# Designing a minibinder against a Parcubacteria peptidase

A tyrosine on one of the target's helices offers a binder both an aromatic ring to lean on and a hydroxyl for hydrogen bonding. The target is a peptidase from the Parcubacteria group, possibly a single domain of it, and the binder is a helical protein of 63 residues. All structures and outcomes here come from computer predictions of the interface, not from measurements.

Target sequence: MTKYILHGGLSIEDNVKNDKFYKEILKDMPSTVTILMVYFARDNYCRQDLFNIHKVLLAKNNPDQQINFLFAADDIEEFRKQVKQAQVMFVEGGSSERLIKYFQQLSDIKDLIQSLDVYVGSSAGASIIAQYYCSSIGDQIHESFGLLPIKVIKHYNETKTDKLRKLESMHPELKTYALAECEFIIL

Starting binder: MMTSEQVHNFLMSLFINLAYLKLMGVLTKEEAKEIFESGIREVKKYFPDEELLKKIVKKVKEW

In silico complex, binder last:
């Protein structure tokens, strides 16, 4: 049963909150683990730099583990092979629309995610797990893949209280999570 | 003159590289903040729409 770690954003910041986040990702994993790093929410020009930063943050917070990093390929069939090799998938934030558009090409995306030991999503990567999420810009509410029966607002702070109330009022049977930057929940 | 896309890509690359340099201990938080602010000031010379620039900066920081 997949462990979901949903993070509010700003994953590349080196601080105490993110240290706790990066330790949680591998907390119950074996001494050798394969992590698939997914940057489809981002433009190509920054993906390698983000990968380099995340490798350092994961390694420094998990010194007793040998981590095999996979950089997610754009090719659908290669991506499927990578998911089957990995125990953990880390999905970085960016454009939720771009991320959803990519994953919509995979009719089996829910099954692929459910085959993992751990799914980690930051910002847009957290939003796609929910049934509904609030956009970062504006106040629109969007539907996503619904791997969990939840609602999510990312990059949460005190300026977004009205967005949170709006999200809470719709589909009140679904639990709402407000995810501040560098903070995370485990589901 | 720069397009909004060029501004976004420049500031995003700068933000990410400064995060790496902070992580490696090359820069302090204060030094990285000043360099990022200097990048914004430089962009203003080539991108006069200050309201759109504010939105781009916010988007870069909230990625």
């Amino acid at each position: 049963m997949t462990k979901y770690i949903l993070h509010g954003g700003l994953s590349i910041e080196d601080n105490v909150k993110n240290d706790k986040f990066y330790k949680e990702i591998l907390k119950d994993m074996p001494s050798t683990v394969t992590i698939l790093m997914v940057y489809f929410a981002r433009d190509n020009y920054c993906r390698q730099d983000l990968f380099n930063i995340h490798k350092v943050l994961l390694a420094k917070n998990n010194p007793d583990q040998q981590i095999n990093f996979l950089f997610a390929a754009d090719d659908i069939e290669e991506f499927r092979k990578q998911v089957k090799q990995a125990q953990v998938m880390f999905v970085e934030g960016g454009s939720s629309e771009r991320l959803i558009k990519y994953f919509q090409q995979l009719s089996d995306i829910k099954d692929l995610i459910q085959s993992l030991d751990v799914y980690v999503g930051s910002s847009a990567g957290a939003s796609i797990i929910a049934q509904y999420y609030c956009s970062s810009i504006g106040d629109q509410i969007h539907e996503s893949f619904g791997l969990l029966p939840i609602k999510v607002i990312k990059h949460y702070n005190e300026t977004k209280t009205d967005k949170l109330r709006k999200l809470e009022s719709m589909h009140p049977e679904l639990k709402t999570y407000a995810l501040a930057e560098c903070e995370f929940i485990i589901l | 003159m720069m397009t909004s896309e060029q501004v976004h890509n420049f500031l995003m690359s700068l933000f990410i590289n400064l995060a790496y340099l902070k992580l490696m201990g090359v820069l302090t938080k204060e030094e990285a903040k000043e360099i990022f602010e200097s990048g914004i000031r430089e962009v203003k010379k080539y991108f006069p729409d200050e309201e759109l620039l504010k939105k781009i900066v916010k988007k870069v920081k909230e990625w």

That tyrosine is the target's Y45, which meets binder N9 and M12 at the start. The binder's first helix continues across target C46, D49, L50, I53, V56 and L57, and beside a loop carrying L10, I12, E13 and D14. The binder's tail, E62 and W63, reaches target H155, K160 and R42.

Substitutions are always in the binder. Each variant is made from the running best, initially the starting design, and compared with it.

## Variant 1

What does Y20V/L23D do in the first helix?

Result: Predicted affinity is much lower, and no reliable binding pose emerges. Y20 lay against target I53, and L23 against D14, I53, V56 and L57. Aspartate puts a negative charge among hydrophobic residues and near the acidic D14, a likely problem, though valine's smaller size may also count.

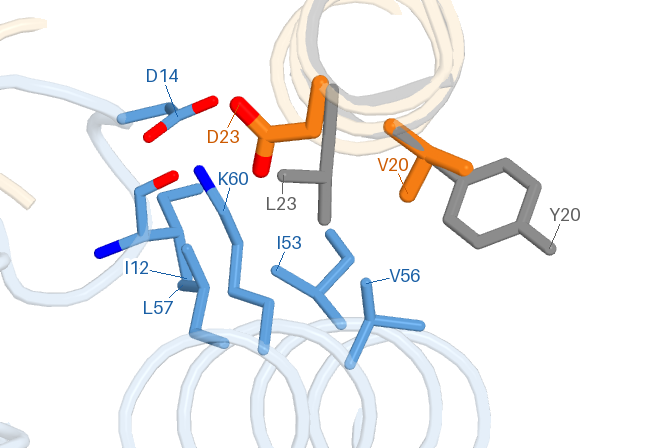
Y20V/L23D, laid onto the earlier design's pose near target I53, V56 and L57, with old side chains gray, new ones orange and target residues blue. These views use one predicted model apiece and draw its polar contacts as dashes; the description keeps to bonds found in a majority of the models.

## Variant 2

How does A19Y/W63F fare, changing the first helix and the tail?

Result: Predicted affinity is higher, making this the running best. Y19 keeps alanine's contact with target I12 and hydrogen-bonds to E13, which loses its salt bridge to binder K22. Binder K59 leaves target I137. F63 retains tryptophan's backbone hydrogen bond to R42 and nestles against target L10, I12, R42, L50 and E92. That partly hydrophobic pocket plausibly suits a phenyl ring, but either substitution could be responsible.

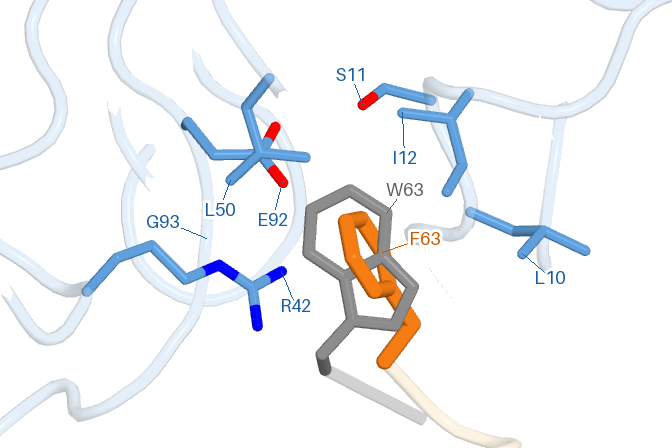
W63F beside target L10, I12, R42, L50 and E92.

## Variant 3

What follows from N9H/F63W?

Result: The variant has much lower predicted affinity. H9 touches target Y45 without asparagine's hydrogen bond. W63 occupies the same pocket as phenylalanine and hydrogen-bonds to E92, but its backbone bond switches from R42 to H155, and binder E62 loses its own bond to H155. The larger ring may shift the tail, though these contacts hardly explain so large a drop.

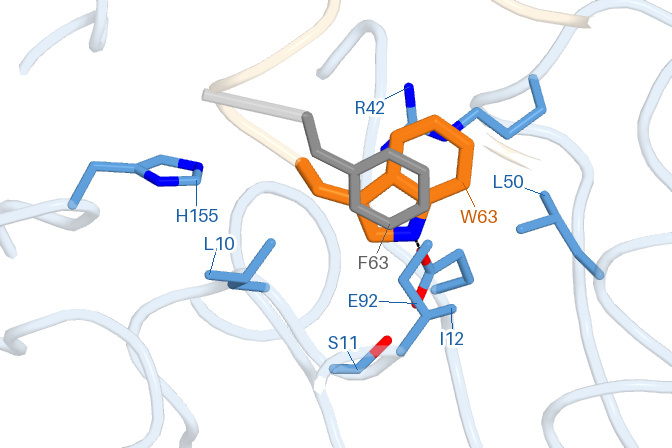
F63W among target L10, I12, R42, E92 and H155.

## Variant 4

How does the first helix respond to F15Y/L23R?

Result: Predicted affinity falls sharply, leaving no trustworthy pose. F15 only grazed target L10 and I12, and tyrosine adds a polar hydroxyl there. Arginine could in principle pair with target D14, but it probably serves I53, V56 and L57 less well than leucine does.

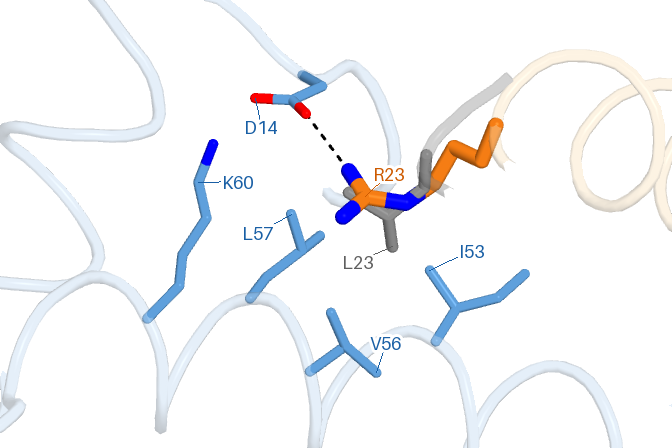
L23R near target D14, I53, V56 and L57.

## Variant 5

What is the effect of Y19F/M24A, both in the first helix?

Result: Predicted affinity is far lower, and the binder cannot be placed with confidence. Phenylalanine lacks the hydroxyl that Y19 could offer target E13, while M24 had no consistent target contact to lose. The contacts leave the size of this loss unexplained.

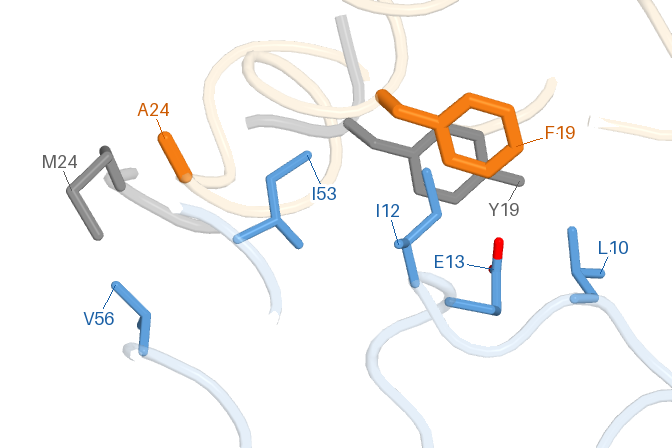
Y19F/M24A with target I12, E13, I53 and V56.

## Variant 6

What happens when neighbouring positions change in Y19W/Y20A?

Result: This pair lowers predicted affinity. W19 preserves tyrosine's contacts with target I12 and E13, hydrogen bond included. Binder K22 regains its salt bridge, while F63 loses touch with target E92. A20 still reaches target I53, but a methyl group covers less surface than a ring, which may explain the decline.

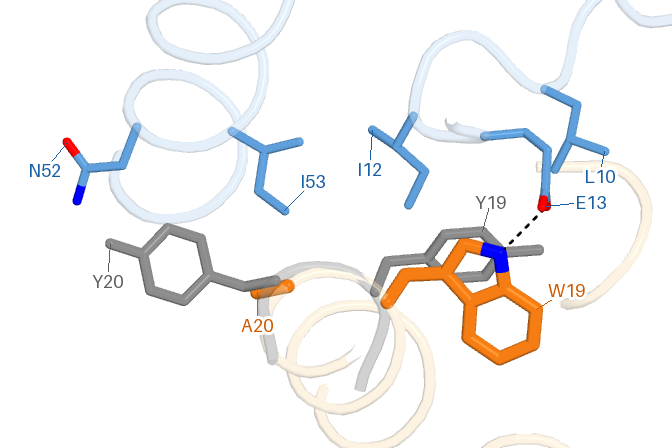
Y19W/Y20A near target I12, E13 and I53.

## Variant 7

Where does F15L/F63R leave the design?

Result: Predicted affinity ends up lower. L15 loses even phenylalanine's light touch on target L10 and I12. R63 gives up L10, I12 and L50 and lies against target G94 and R42, bringing two positive charges together. Lost hydrophobic contact and repulsion probably outweigh binder K59's return to target I137.

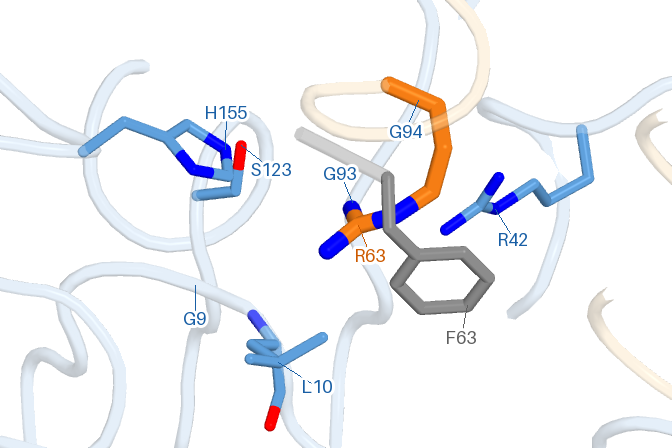
R63 from F63R, with target L10, R42 and G94.

## Variant 8

What comes of Y19L/E62M?

Result: A large drop in predicted affinity follows. L19 touches target I12 but leaves E13, which pairs with binder K22 again. M62 keeps glutamate's contacts with target H155 and adds S136, but a neutral side chain cannot form the salt bridge to K160. That loss is a plausible cause, although F63 also slips away from target E92.

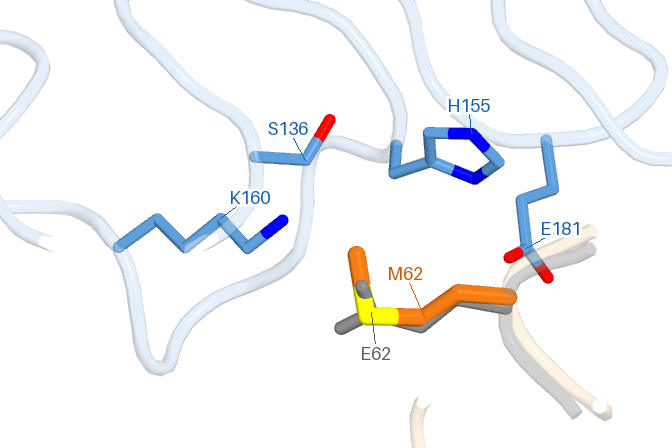
E62M beside target S136, H155 and K160.

## Variant 9

How does N9K/F63Q compare?

Result: Its predicted affinity is much lower. K9 rests on target Y45 without asparagine's hydrogen bond. Q63 keeps only the backbone bond to target R42, suggesting that a polar, flexible side chain cannot stand in for the ring against L10, I12 and L50.

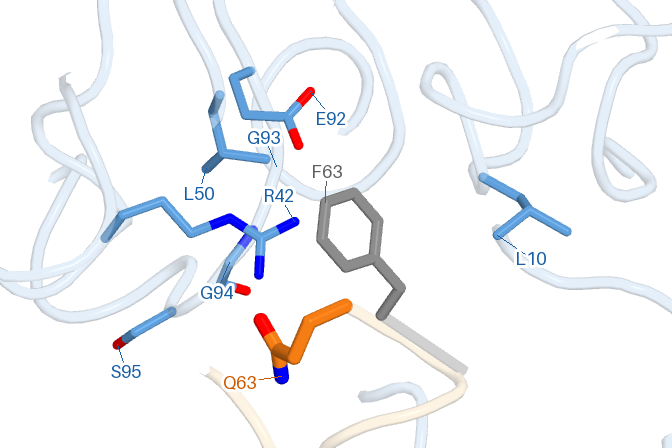
F63Q near target L10, R42, L50 and E92.

## Variant 10

What about N9K/Y19A?

Result: Predicted affinity rises, and this becomes the running best. K9 again leans on target Y45. A19 touches only I12, binder K22 recovers its salt bridge to target E13, and F63 loses contact with E92. That charge pair may compensate for tyrosine's hydrogen bond. Because K9 is tolerated here, F63Q is the likelier culprit in variant 9, and the return to A19 suggests that W63F mattered more in variant 2.

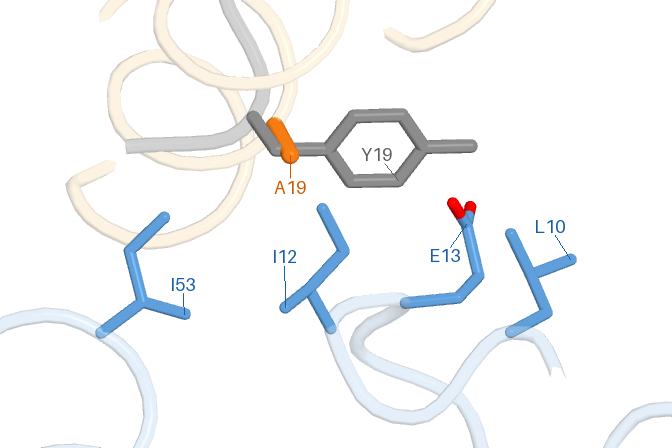
Y19A beside target I12 and E13.

## Variant 11

What does M12E/Y20W bring to the first helix?

Result: Higher predicted affinity makes this the new running best. Where methionine simply lay against target Y45, E12 hydrogen-bonds to it and forms a salt bridge with R42. W20 extends tyrosine's contact with target I53 to N52 and V56. Both complementary charge and a broader ring look helpful, but their shares cannot be separated.

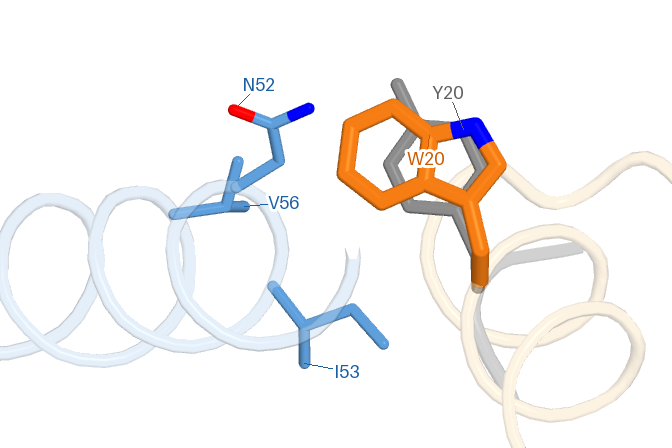
Y20W against target N52, I53 and V56.

## Variant 12

How does F15Y/L23K perform?

Result: Predicted affinity is far lower, with no dependable pose. F15 had rested on target L10 and I12, and L23 on D14, I53, V56 and L57. Aspartate, arginine and lysine at 23 all accompany this outcome, suggesting that the patch disfavors either charge. F15Y is present in two of those variants and may share the blame.

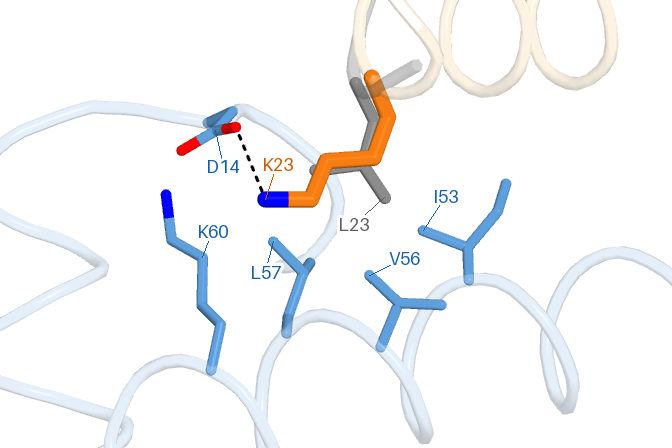
L23K near target D14, I53, V56 and L57.

## Variant 13

What changes with M24L/E62S?

Result: The variant is lower in predicted affinity. M24 touches target V56 in the running best, whereas L24 makes no lasting contact. Short, neutral S62 keeps the backbone bond to target H155 but loses the packing there and the K160 salt bridge. F63 also moves toward target G94 and away from I12, L50 and its bond to R42, so the tail may be less well anchored.

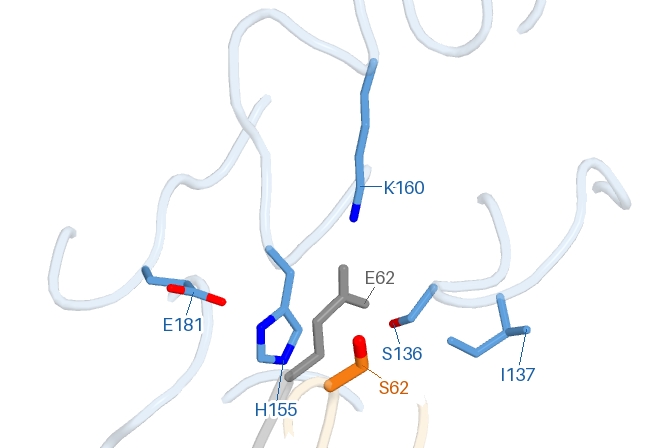
E62S with target H155 and K160.

## Variant 14

What is the outcome of K9L/A19F?

Result: Predicted affinity is about the same, so the running best stays. L9 lies on target Y45 as lysine did, and F19 adds L10 and E13 to alanine's contact with I12. Gains elsewhere include a backbone bond from F63 to target G94, but E12 loses its hydrogen bond to Y45, F15 leaves I12, and M24 leaves V56. These shifts may cancel out. F19 is tolerated here, which casts some suspicion on M24A in variant 5.

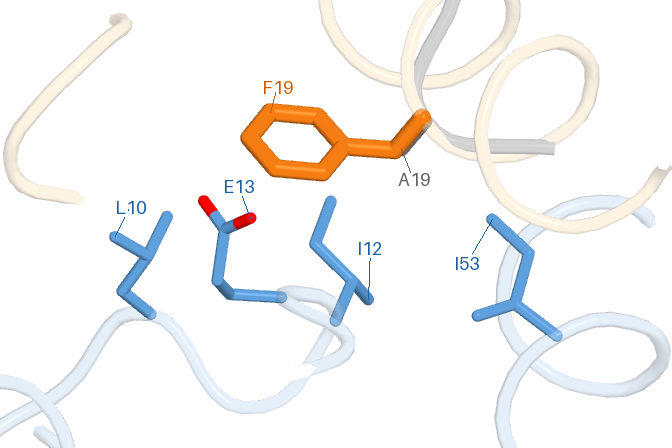
A19F beside target L10, I12 and E13.

## Variant 15

What does K9N/E62K do?

Result: Predicted affinity drops steeply. N9 restores the hydrogen bond to target Y45. K62 keeps glutamate's contacts with H155 but places a positive charge beside target K160, and F63 loses L50. Trading a salt bridge for repulsion is the likeliest cause, in line with the other substitutions at 62.

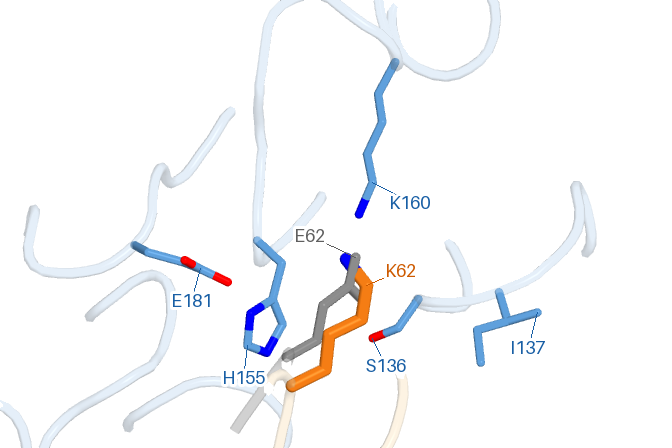
E62K near target H155 and K160.

## The final design

Variant 11 is the overall best. It carries N9K/M12E/Y20W/W63F, has a confidently modelled interface, and has much higher predicted affinity than the start.

Final binder: MMTSEQVHKFLESLFINLAWLKLMGVLTKEEAKEIFESGIREVKKYFPDEELLKKIVKKVKEF

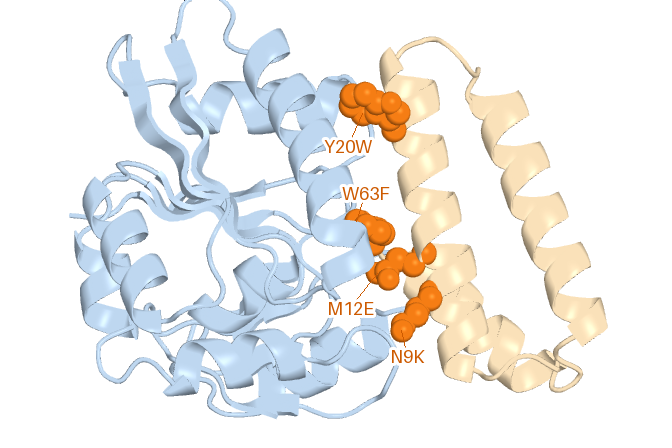
The final complex, with the target pale blue, the binder pale orange, and side chains that differ from the start as orange spheres.

## What this target wants

Since substitutions came in pairs, preferences at single positions are inferences. Along the first helix, the predictions favor hydrophobic side chains: F15 on target L10 and I12, I16 on C46 and L50, a broad ring such as W20 over I53, and L23 against I53, V56 and L57, with M24 alongside. At the tail they favor F63, tucked against target L10, I12, R42 and L50.

Charges are favored where they meet an opposite partner: binder E12 with target R42, K22 with E13, and E62 with K160. Positions 9 and 19 are more permissive. Lysine or leucine can rest on target Y45, and alanine suffices beside I12.

The predictions argue against a charge at 23, a small residue at 20, losing the acid at 62, and replacing F63 with a polar, positive or bulkier side chain.